The target is an HPt (histidine phosphotransfer) domain-containing protein from Roseobacteraceae, and the sequence here may be just one domain of it. The site is mostly helical, formed by target residues A30 to D40 and G98 to E116.

Target sequence: MIHETQGLPGVDRIQTRFLDMLKDRQATIANLALGAWEGDTVEDINESLTQARGILHQIAATAGSISFDDLGATARACGLKIDDHLKGPDADLALCPGELVLYMDHFVQSCGALIEQHPQLVRV

Starting nanobody: QVQLQESGGGLVQAGGSLRLSCKASGITVSDALMTWYRQAPGKERELVALILSSGLSGTVDSVKGRFTISRDNVQNTVYLEMNNLKPEDTAVYYCNAQTVRLNSEYWGQGTQVTVSS

The predicted pose of the binder on its target:
């Protein structure tokens, strides 16, 4: 089958797919951060943080193999902060620390920067 | 080079409204975590509202339903709309910006809000 667009082999196609998914993933993480920060119950807060950790783990596991090493490191650092909270003494409080929101938004900002750096790879 | 300049403060009677503005230069507000803090005399600075780089926003419980944070990306300005003001809202209000690109936190000089009973 013949593709309509000419692209670079292999890595560029994978990078394009990753960045397309990253648009949705970063939006989901931003929503989960606000949801956790505004959450009224331990269950809702920790569910939001757990979902965000899962997405961050997937990004951390794959970004380095396609030359997005800095994003992968940022995802891992953010995920570790969430893990520290969930495994720590404050996980029983109905309160998401503002520090976690800052780390999650830092990751979201890093996503935006990466997408901006690769306008030729990102589909509208 | 980064500057945040607050405006719109003043004296208002209880039940009144004000809109604070934070004009940014040297950064793009849509690329940053933008936050309003306030500090009453003799108290610690406290968070009031935030808007994430994505545009999602929230407020602390004590001002929920009365205060709204918003952002104008064309004017590169963040707003805090304050309605049904109470004397306990009296404080200096500060705009804050954090961005990955600069790995830095920036503060405005603050604007005084005084709510008389």
């Amino acid at each position: 089958m013949i593709h309509e667009t000419q692209g670079l082999p292999g890595v560029d196609r994978i990078q394009t797919r990753f960045l397309d998914m990253l648009k949705d993933r970063q939006a989901t993480i931003a929503n989960l951060a606000l949801g956790a920060w505004e959450g009224d119950t331990v269950e809702d807060i920790n569910e939001s943080l757990t979902q965000a950790r899962g997405i961050l783990h997937q990004i951390a596991a794959t970004a380095g193999s396609i030359s997005f090493d800095d994003l992968g490191a940022t995802a891992r650092a953010c995920g570790l902060k969430i893990d520290d909270h969930l495994k720590g003494p404050d996980a029983d409080l109905a309160l998401c620390p503002g520090e976690l929101v800052l780390y999650m938004d830092h990751f979201v900002q890093s996503c935006g920067a990466l997408i901006e750096q690769h306008p030729q790879l990102v589909r509208v | 080079q980064v500057q945040l300049q607050e405006s719109g403060g003043g004296l208002v009677q209880a039940g009144g409204s004000l809109r604070l503005s934070c004009k940014a230069s040297g950064i793009t507000v849509s690329d940053a975590l933008m936050t309003w803090y306030r500090q009453a005399p003799g108290k610690e600075r406290e968070l009031v509202a935030l808007i994430l780089s994505s545009g999602l926003s929230g407020t602390v419980d004590s001002v929920k339903g009365r205060f709204t944070i918003s952002r104008d990306n064309v004017q590169n300005t963040v707003y805090l709309e304050m309605n049904n003001l109470k004397p306990e809202d009296t404080a200096v209000y500060y705009c804050n910006a954090q961005t990955v690109r600069l790995n830095s936190e920036y503060w405005g000089q603050g604007t005084q809000v005084t709510v008389s009973s």

Both chains are numbered sequentially, so the nanobody positions follow no antibody scheme. The structures and binding outcomes are all computed predictions, with no affinity measurements behind them.

At the start, the binder's framework and CDR2 cover target A30, N31 and W37, while its three CDRs reach target L102, D105, H106, Q109 and E116 between them. At each step a script makes paired substitutions in the incumbent, meaning the best design so far.

## Step 1: D31F/S53N

D31F/S53N is predicted to bind more weakly than the starting design. In CDR1, D31 only grazes target Q109, and F31 finds no steady partner. In CDR2, N53 keeps the backbone hydrogen bond to target D105 and the packing on Q109, but lacks serine's additional hydrogen bond to D105. Binder Q98 also leaves target L102. These losses may explain the decline, though neither substitution is tested alone.

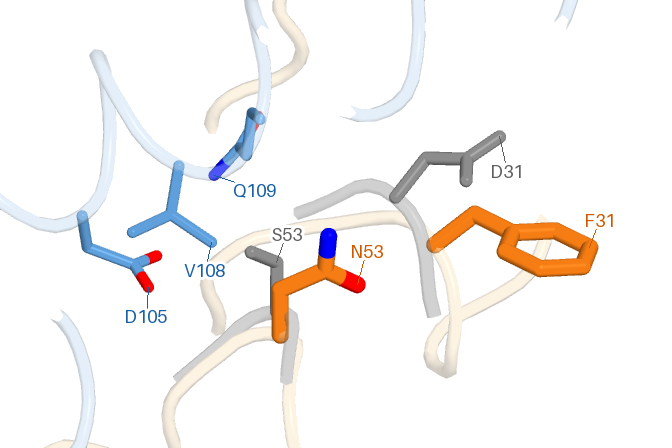
S53N and D31F with target D105, V108 and Q109; old side chains are gray, new ones orange and target residues blue. These views use one predicted model apiece and draw its polar contacts as dashes; the text counts only contacts that most of the models share.

## Step 2: L33E/G58Y

L33E/G58Y is strongly disfavored by the calculation, which cannot place the binder with confidence. In the incumbent, L33 of CDR1 rests on target L102, and G58 of CDR2 lies just within reach of target L34, W37 and E38. A carboxylate is a poor partner for leucine, and tyrosine may not fit where glycine sits. Without a reliable pose, both ideas remain inferences.

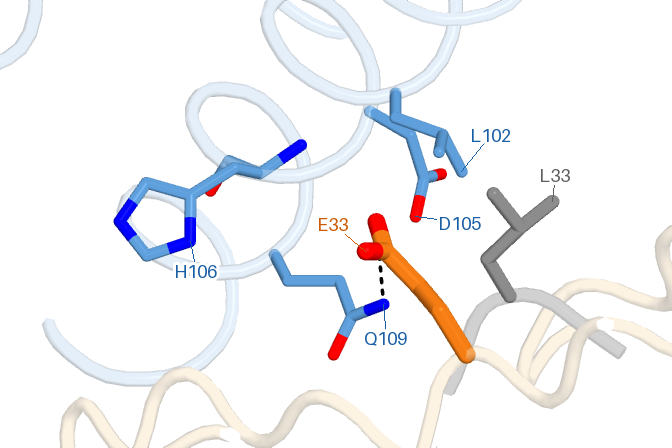
L33E with target L102, D105, H106 and Q109.

## Step 3: S53N/V100T

S53N/V100T is a poorer predicted binder. N53 again gives up a hydrogen bond to target D105, and binder Q98 again leaves target L102. In CDR3, T100 retains the backbone hydrogen bond to target Q109 but loses valine's packing on H106 and Q109. Threonine has nearly the same shape as valine, so the replacement of a methyl by a hydroxyl may be part of the cost.

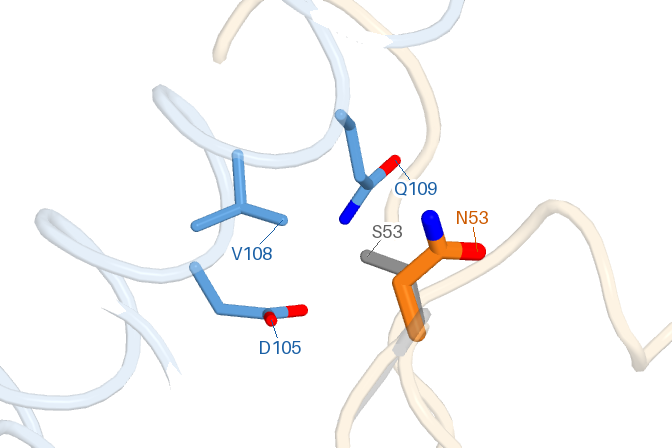
S53N with target D105, V108 and Q109.

## Step 4: D31E/T99L

D31E/T99L is predicted to bind much more tightly and becomes the incumbent. Where D31 grazed target Q109, E31 makes a backbone hydrogen bond to it. In CDR3, T99 loses its hydrogen bond to Q109, and the leucine replacing it lightly touches target L102. Farther away, the binder's framework K64 gains a salt bridge with target E38. That distant change suggests the whole nanobody settles differently, and the gain belongs to the pair.

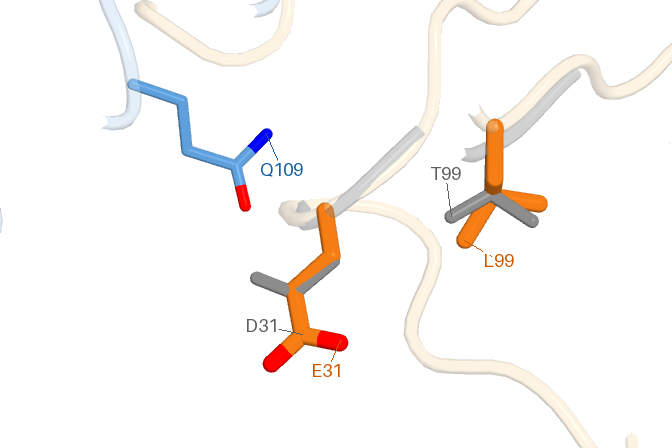
D31E and T99L with target Q109, the old binder laid onto the new pose.

## Step 5: L33R/R101Y

With L33R/R101Y, predicted binding is far weaker and no reliable pose emerges. The incumbent's L33 packs against target V101 and L102, a nonpolar patch that would offer little to a charged arginine. Binder R101, in CDR3, only brushes target H106 at this stage. Position 33 is therefore the more obvious suspect, although the tyrosine cannot be cleared.

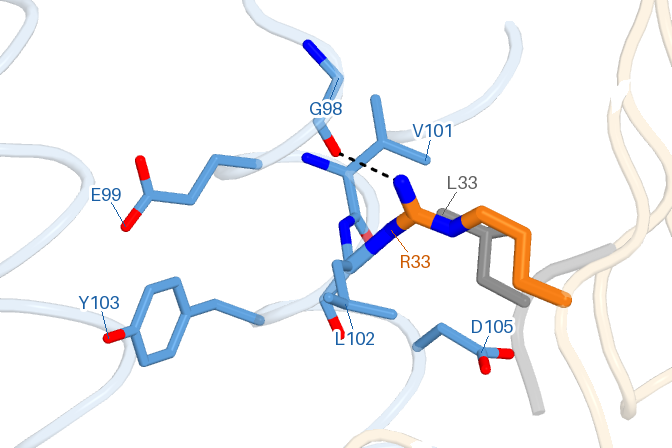
L33R with target G98, E99, V101, L102, Y103 and D105.

## Step 6: A32I/L33I

The calculation strongly disfavors A32I/L33I, again without settling on a pose. A32, in CDR1, makes only marginal contact with target D105 and may have no room to grow. Isoleucine keeps position 33 hydrophobic, but it branches closer to the backbone and may not reproduce leucine's fit against target V101 and L102.

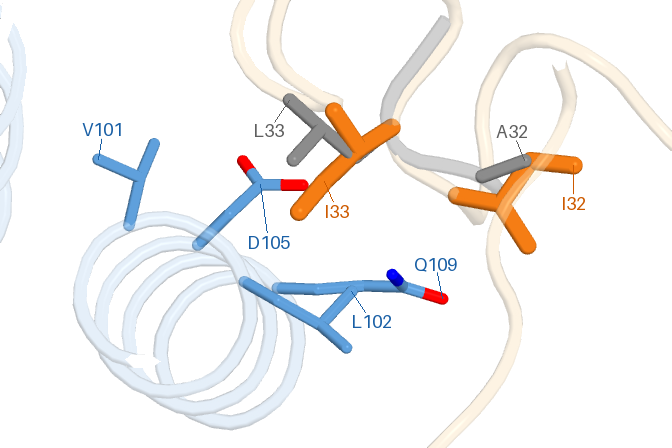
L33I and A32I with target V101, L102, D105 and Q109, the variant laid onto the earlier design's pose.

## Step 7: S53T/L99S

S53T/L99S is a much poorer predicted binder. T53 still packs on target Q109 but makes no hydrogen bonds to D105, while S99 grazes Q109 instead of target L102. Binder E31 loses its backbone hydrogen bond to Q109, and binder L33 moves from target V101 toward D105.

Some changes look helpful: binder Q98 and V100 gain backbone hydrogen bonds to target Q109, and binder D61 is no longer near the like charge of target D40. With such mixed effects, the contacts do not explain the size of the drop.

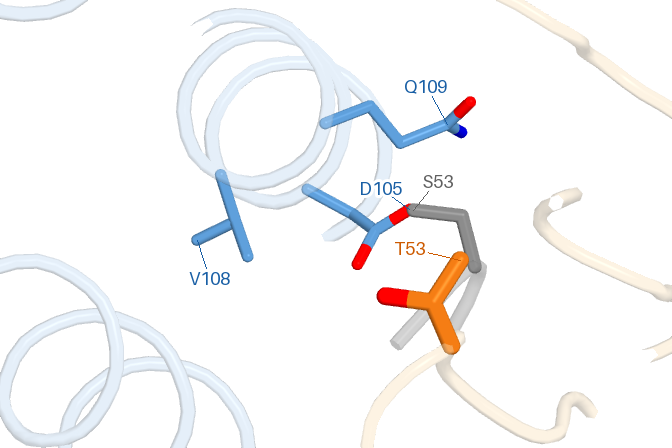
S53T with target D105, V108 and Q109.

## Step 8: S53E/G58I

S53E/G58I is predicted to bind far more weakly, and its placement is uncertain. Glutamate would put a negative charge where serine hydrogen-bonds to target D105, inviting repulsion. Isoleucine, like the earlier tyrosine, adds bulk at position 58 beside target L34, W37 and E38. Either could be enough to disrupt the interface.

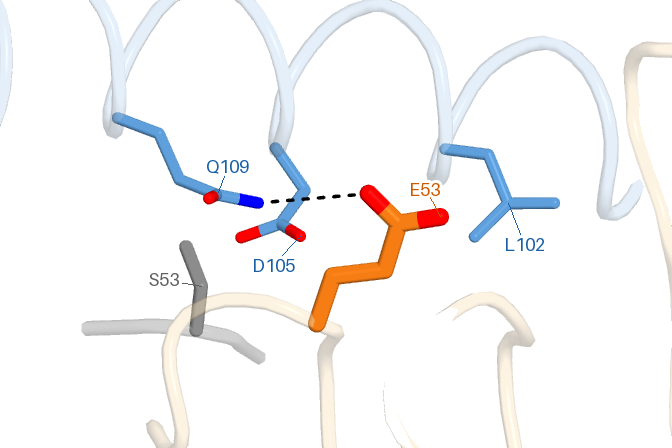
S53E with target L102, D105 and Q109.

## Step 9: L56N/S57R

L56N/S57R is heavily disfavored by the calculation. In CDR2, L56 packs on target A30 and N31, whereas N56 keeps the A30 contact and hydrogen-bonds to N31. R57 adds only a glancing contact with target E38 to serine's light touch on L34, and forms no salt bridge. The new hydrogen bond may be a poor trade for leucine's packing, since an amide must give up its water to make it.

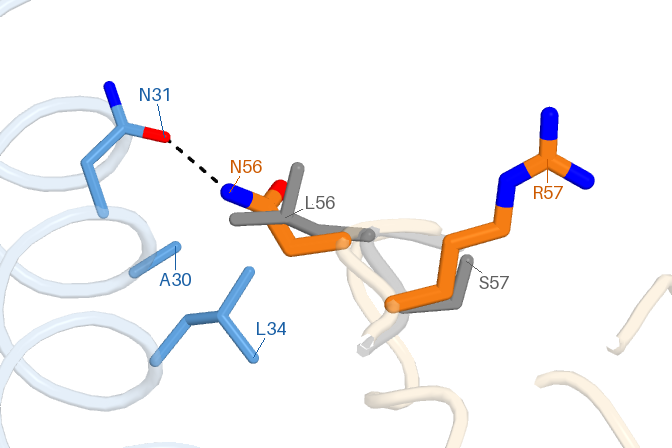
L56N and S57R with target A30, N31 and L34.

## Step 10: A32P/G58E

A32P/G58E gives a far poorer predicted binder with no dependable pose. Proline removes a backbone NH and constrains CDR1 near target D105. Glutamate at position 58 would bring both bulk and negative charge toward target W37 and E38. Tyrosine, isoleucine and glutamate at 58 have all accompanied a lost pose, which suggests a need for glycine's size or flexibility, though each came with another substitution.

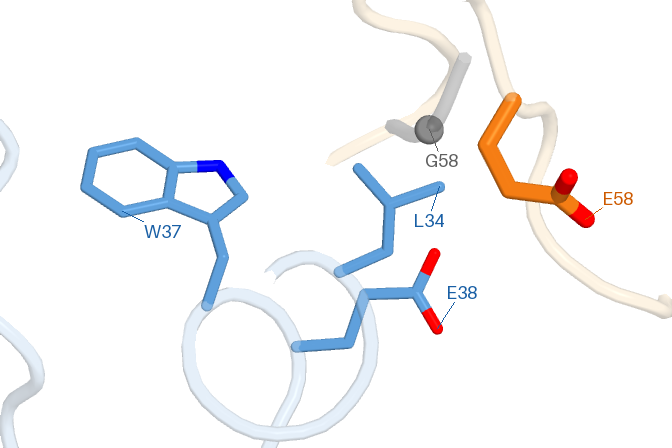
G58E with target L34, W37 and E38.

## Step 11: E31N/L56Q

Predicted binding is much weaker for E31N/L56Q. Binder N31 preserves the backbone hydrogen bond to target Q109. Q56 packs on target A30 and hydrogen-bonds to target N31, including its backbone, in place of leucine's packing there. The resemblance to step 9 suggests that position 56 is better filled by a hydrophobic side chain, although losing the glutamate at 31 may also matter.

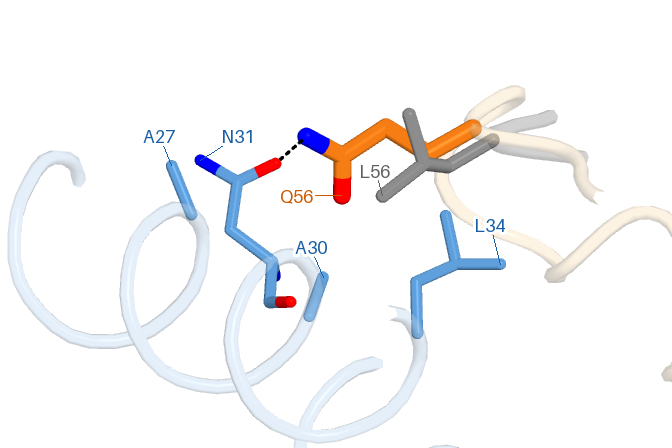
L56Q with target A27, A30, N31 and L34.

## Step 12: L52M/Q98R

L52M/Q98R is favored by the calculation and takes over as the incumbent. In CDR2, L52 packs on target A30 and D105, and M52 keeps both while also reaching target A33 and V101. A flexible, unbranched methionine plausibly fills the space between these helices more completely. In CDR3, R98 packs on target L102 just as glutamine did. The visible gain is at position 52, but the arginine could contribute too.

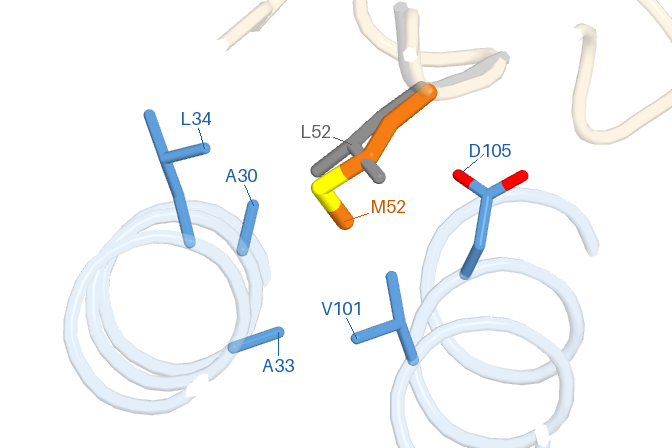
L52M with target A30, A33, L34, V101 and D105.

## Step 13: E31D/V100T

E31D/V100T is predicted to bind much more weakly. Restoring aspartate at 31 reduces the backbone hydrogen bond with target Q109 to a slight touch. V100 packs on target L102, Y103 and H106, whereas T100 sits against H106 and Q109 and hydrogen-bonds to both. Meanwhile, binder M52 leaves target A33, and the salt bridge from binder K64 to target E38 disappears. The new polar contacts apparently fail to make up for these losses.

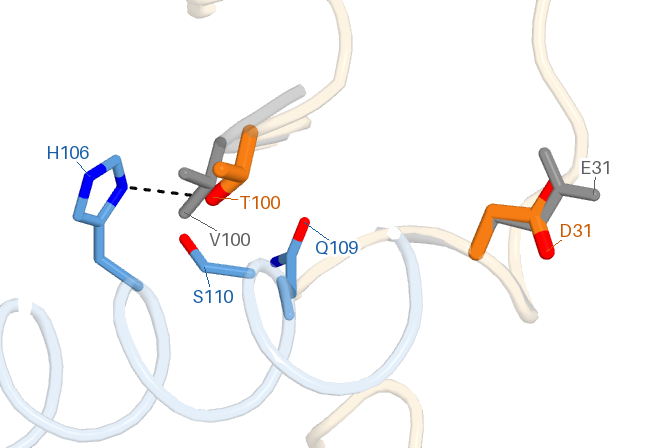
V100T and E31D with target H106, Q109 and S110, the old binder laid onto the new pose.

## Step 14: S53T/R98V

S53T/R98V is a better predicted binder and is carried forward as the incumbent. As in step 7, T53 packs on target Q109 without serine's hydrogen bonds to D105. V98 exchanges arginine's packing on target L102 for a backbone hydrogen bond to Q109, while binder E31 loses its own.

Binder L33 shifts from target V101 and L102 to D105, and binder L47 and L50 gain packing on target G98 and V101, respectively. The benefit probably comes from this broader reseating. Because S53T appears in both a favored and a disfavored pair, its effect seems to depend on its companions.

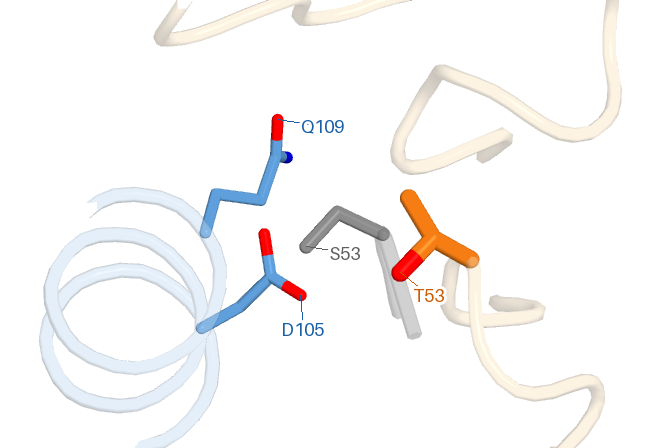
S53T with target D105 and Q109.

## Step 15: V98A/R101L

V98A/R101L is strongly disfavored by the calculation. The incumbent's R101 now packs on target A113 and E116 and forms a salt bridge with E116, while L101 packs on target H106 instead. A98 returns to target L102 and loses the backbone hydrogen bond to Q109.

Several earlier contacts come back, including binder L33 on target L102 and a backbone hydrogen bond from position 53 to target D105. However, binder L47 leaves target G98 and M52 leaves target L34. Losing the anchors at target E116 and Q109 is a plausible cause of the drop.

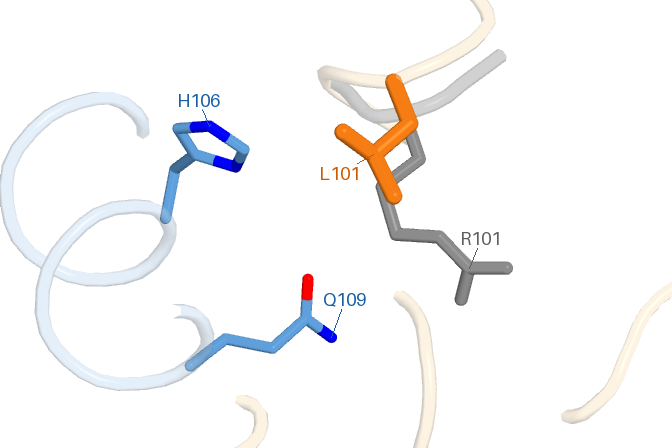
R101L with target H106 and Q109, the old binder laid onto the new pose.

## What the predictions favor

The best design overall comes from step 14 and carries D31E/L52M/S53T/Q98V/T99L relative to the start. It is predicted to bind much more tightly than the starting nanobody, with a confidently modelled interface.

Final sequence: QVQLQESGGGLVQAGGSLRLSCKASGITVSEALMTWYRQAPGKERELVALIMTSGLSGTVDSVKGRFTISRDNVQNTVYLEMNNLKPEDTAVYYCNAVLVRLNSEYWGQGTQVTVSS

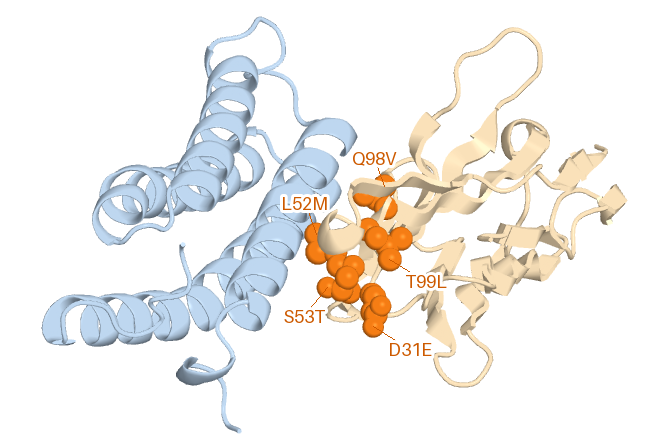
The final complex, with the target pale blue, the binder pale orange and the side chains that differ from the start as orange spheres.

The predictions favor hydrophobic cover over the target's helices. Binder L47 and L50 lie on target W37 and reach G98 and V101, respectively. M52 spans target A30, L34 and D105, L56 covers target A30, N31 and L34, and L33 rests on target D105.

Target Q109 is the central polar anchor, making backbone hydrogen bonds with binder V98 and V100. V100 also packs on target H106 and Q109, and T53 packs on Q109. The acidic edges of the site suit basic side chains: binder R101 pairs with target E116, and K64 with target D40. Binder K64 and T59 also make hydrogen bonds with target E38 that involve the backbone. E31 and L99 arrive together with the largest predicted gain and are worth keeping, although neither has a prominent final contact.

Since every substitution comes in a pair, the cautions are inferences. The calculation disfavors designs that enlarge G58, replace A32 or L33, put asparagine or glutamate at 53, or make L56 or V100 polar. On this target, an extra hydrogen bond appears to be a poor exchange for well-placed hydrophobic packing.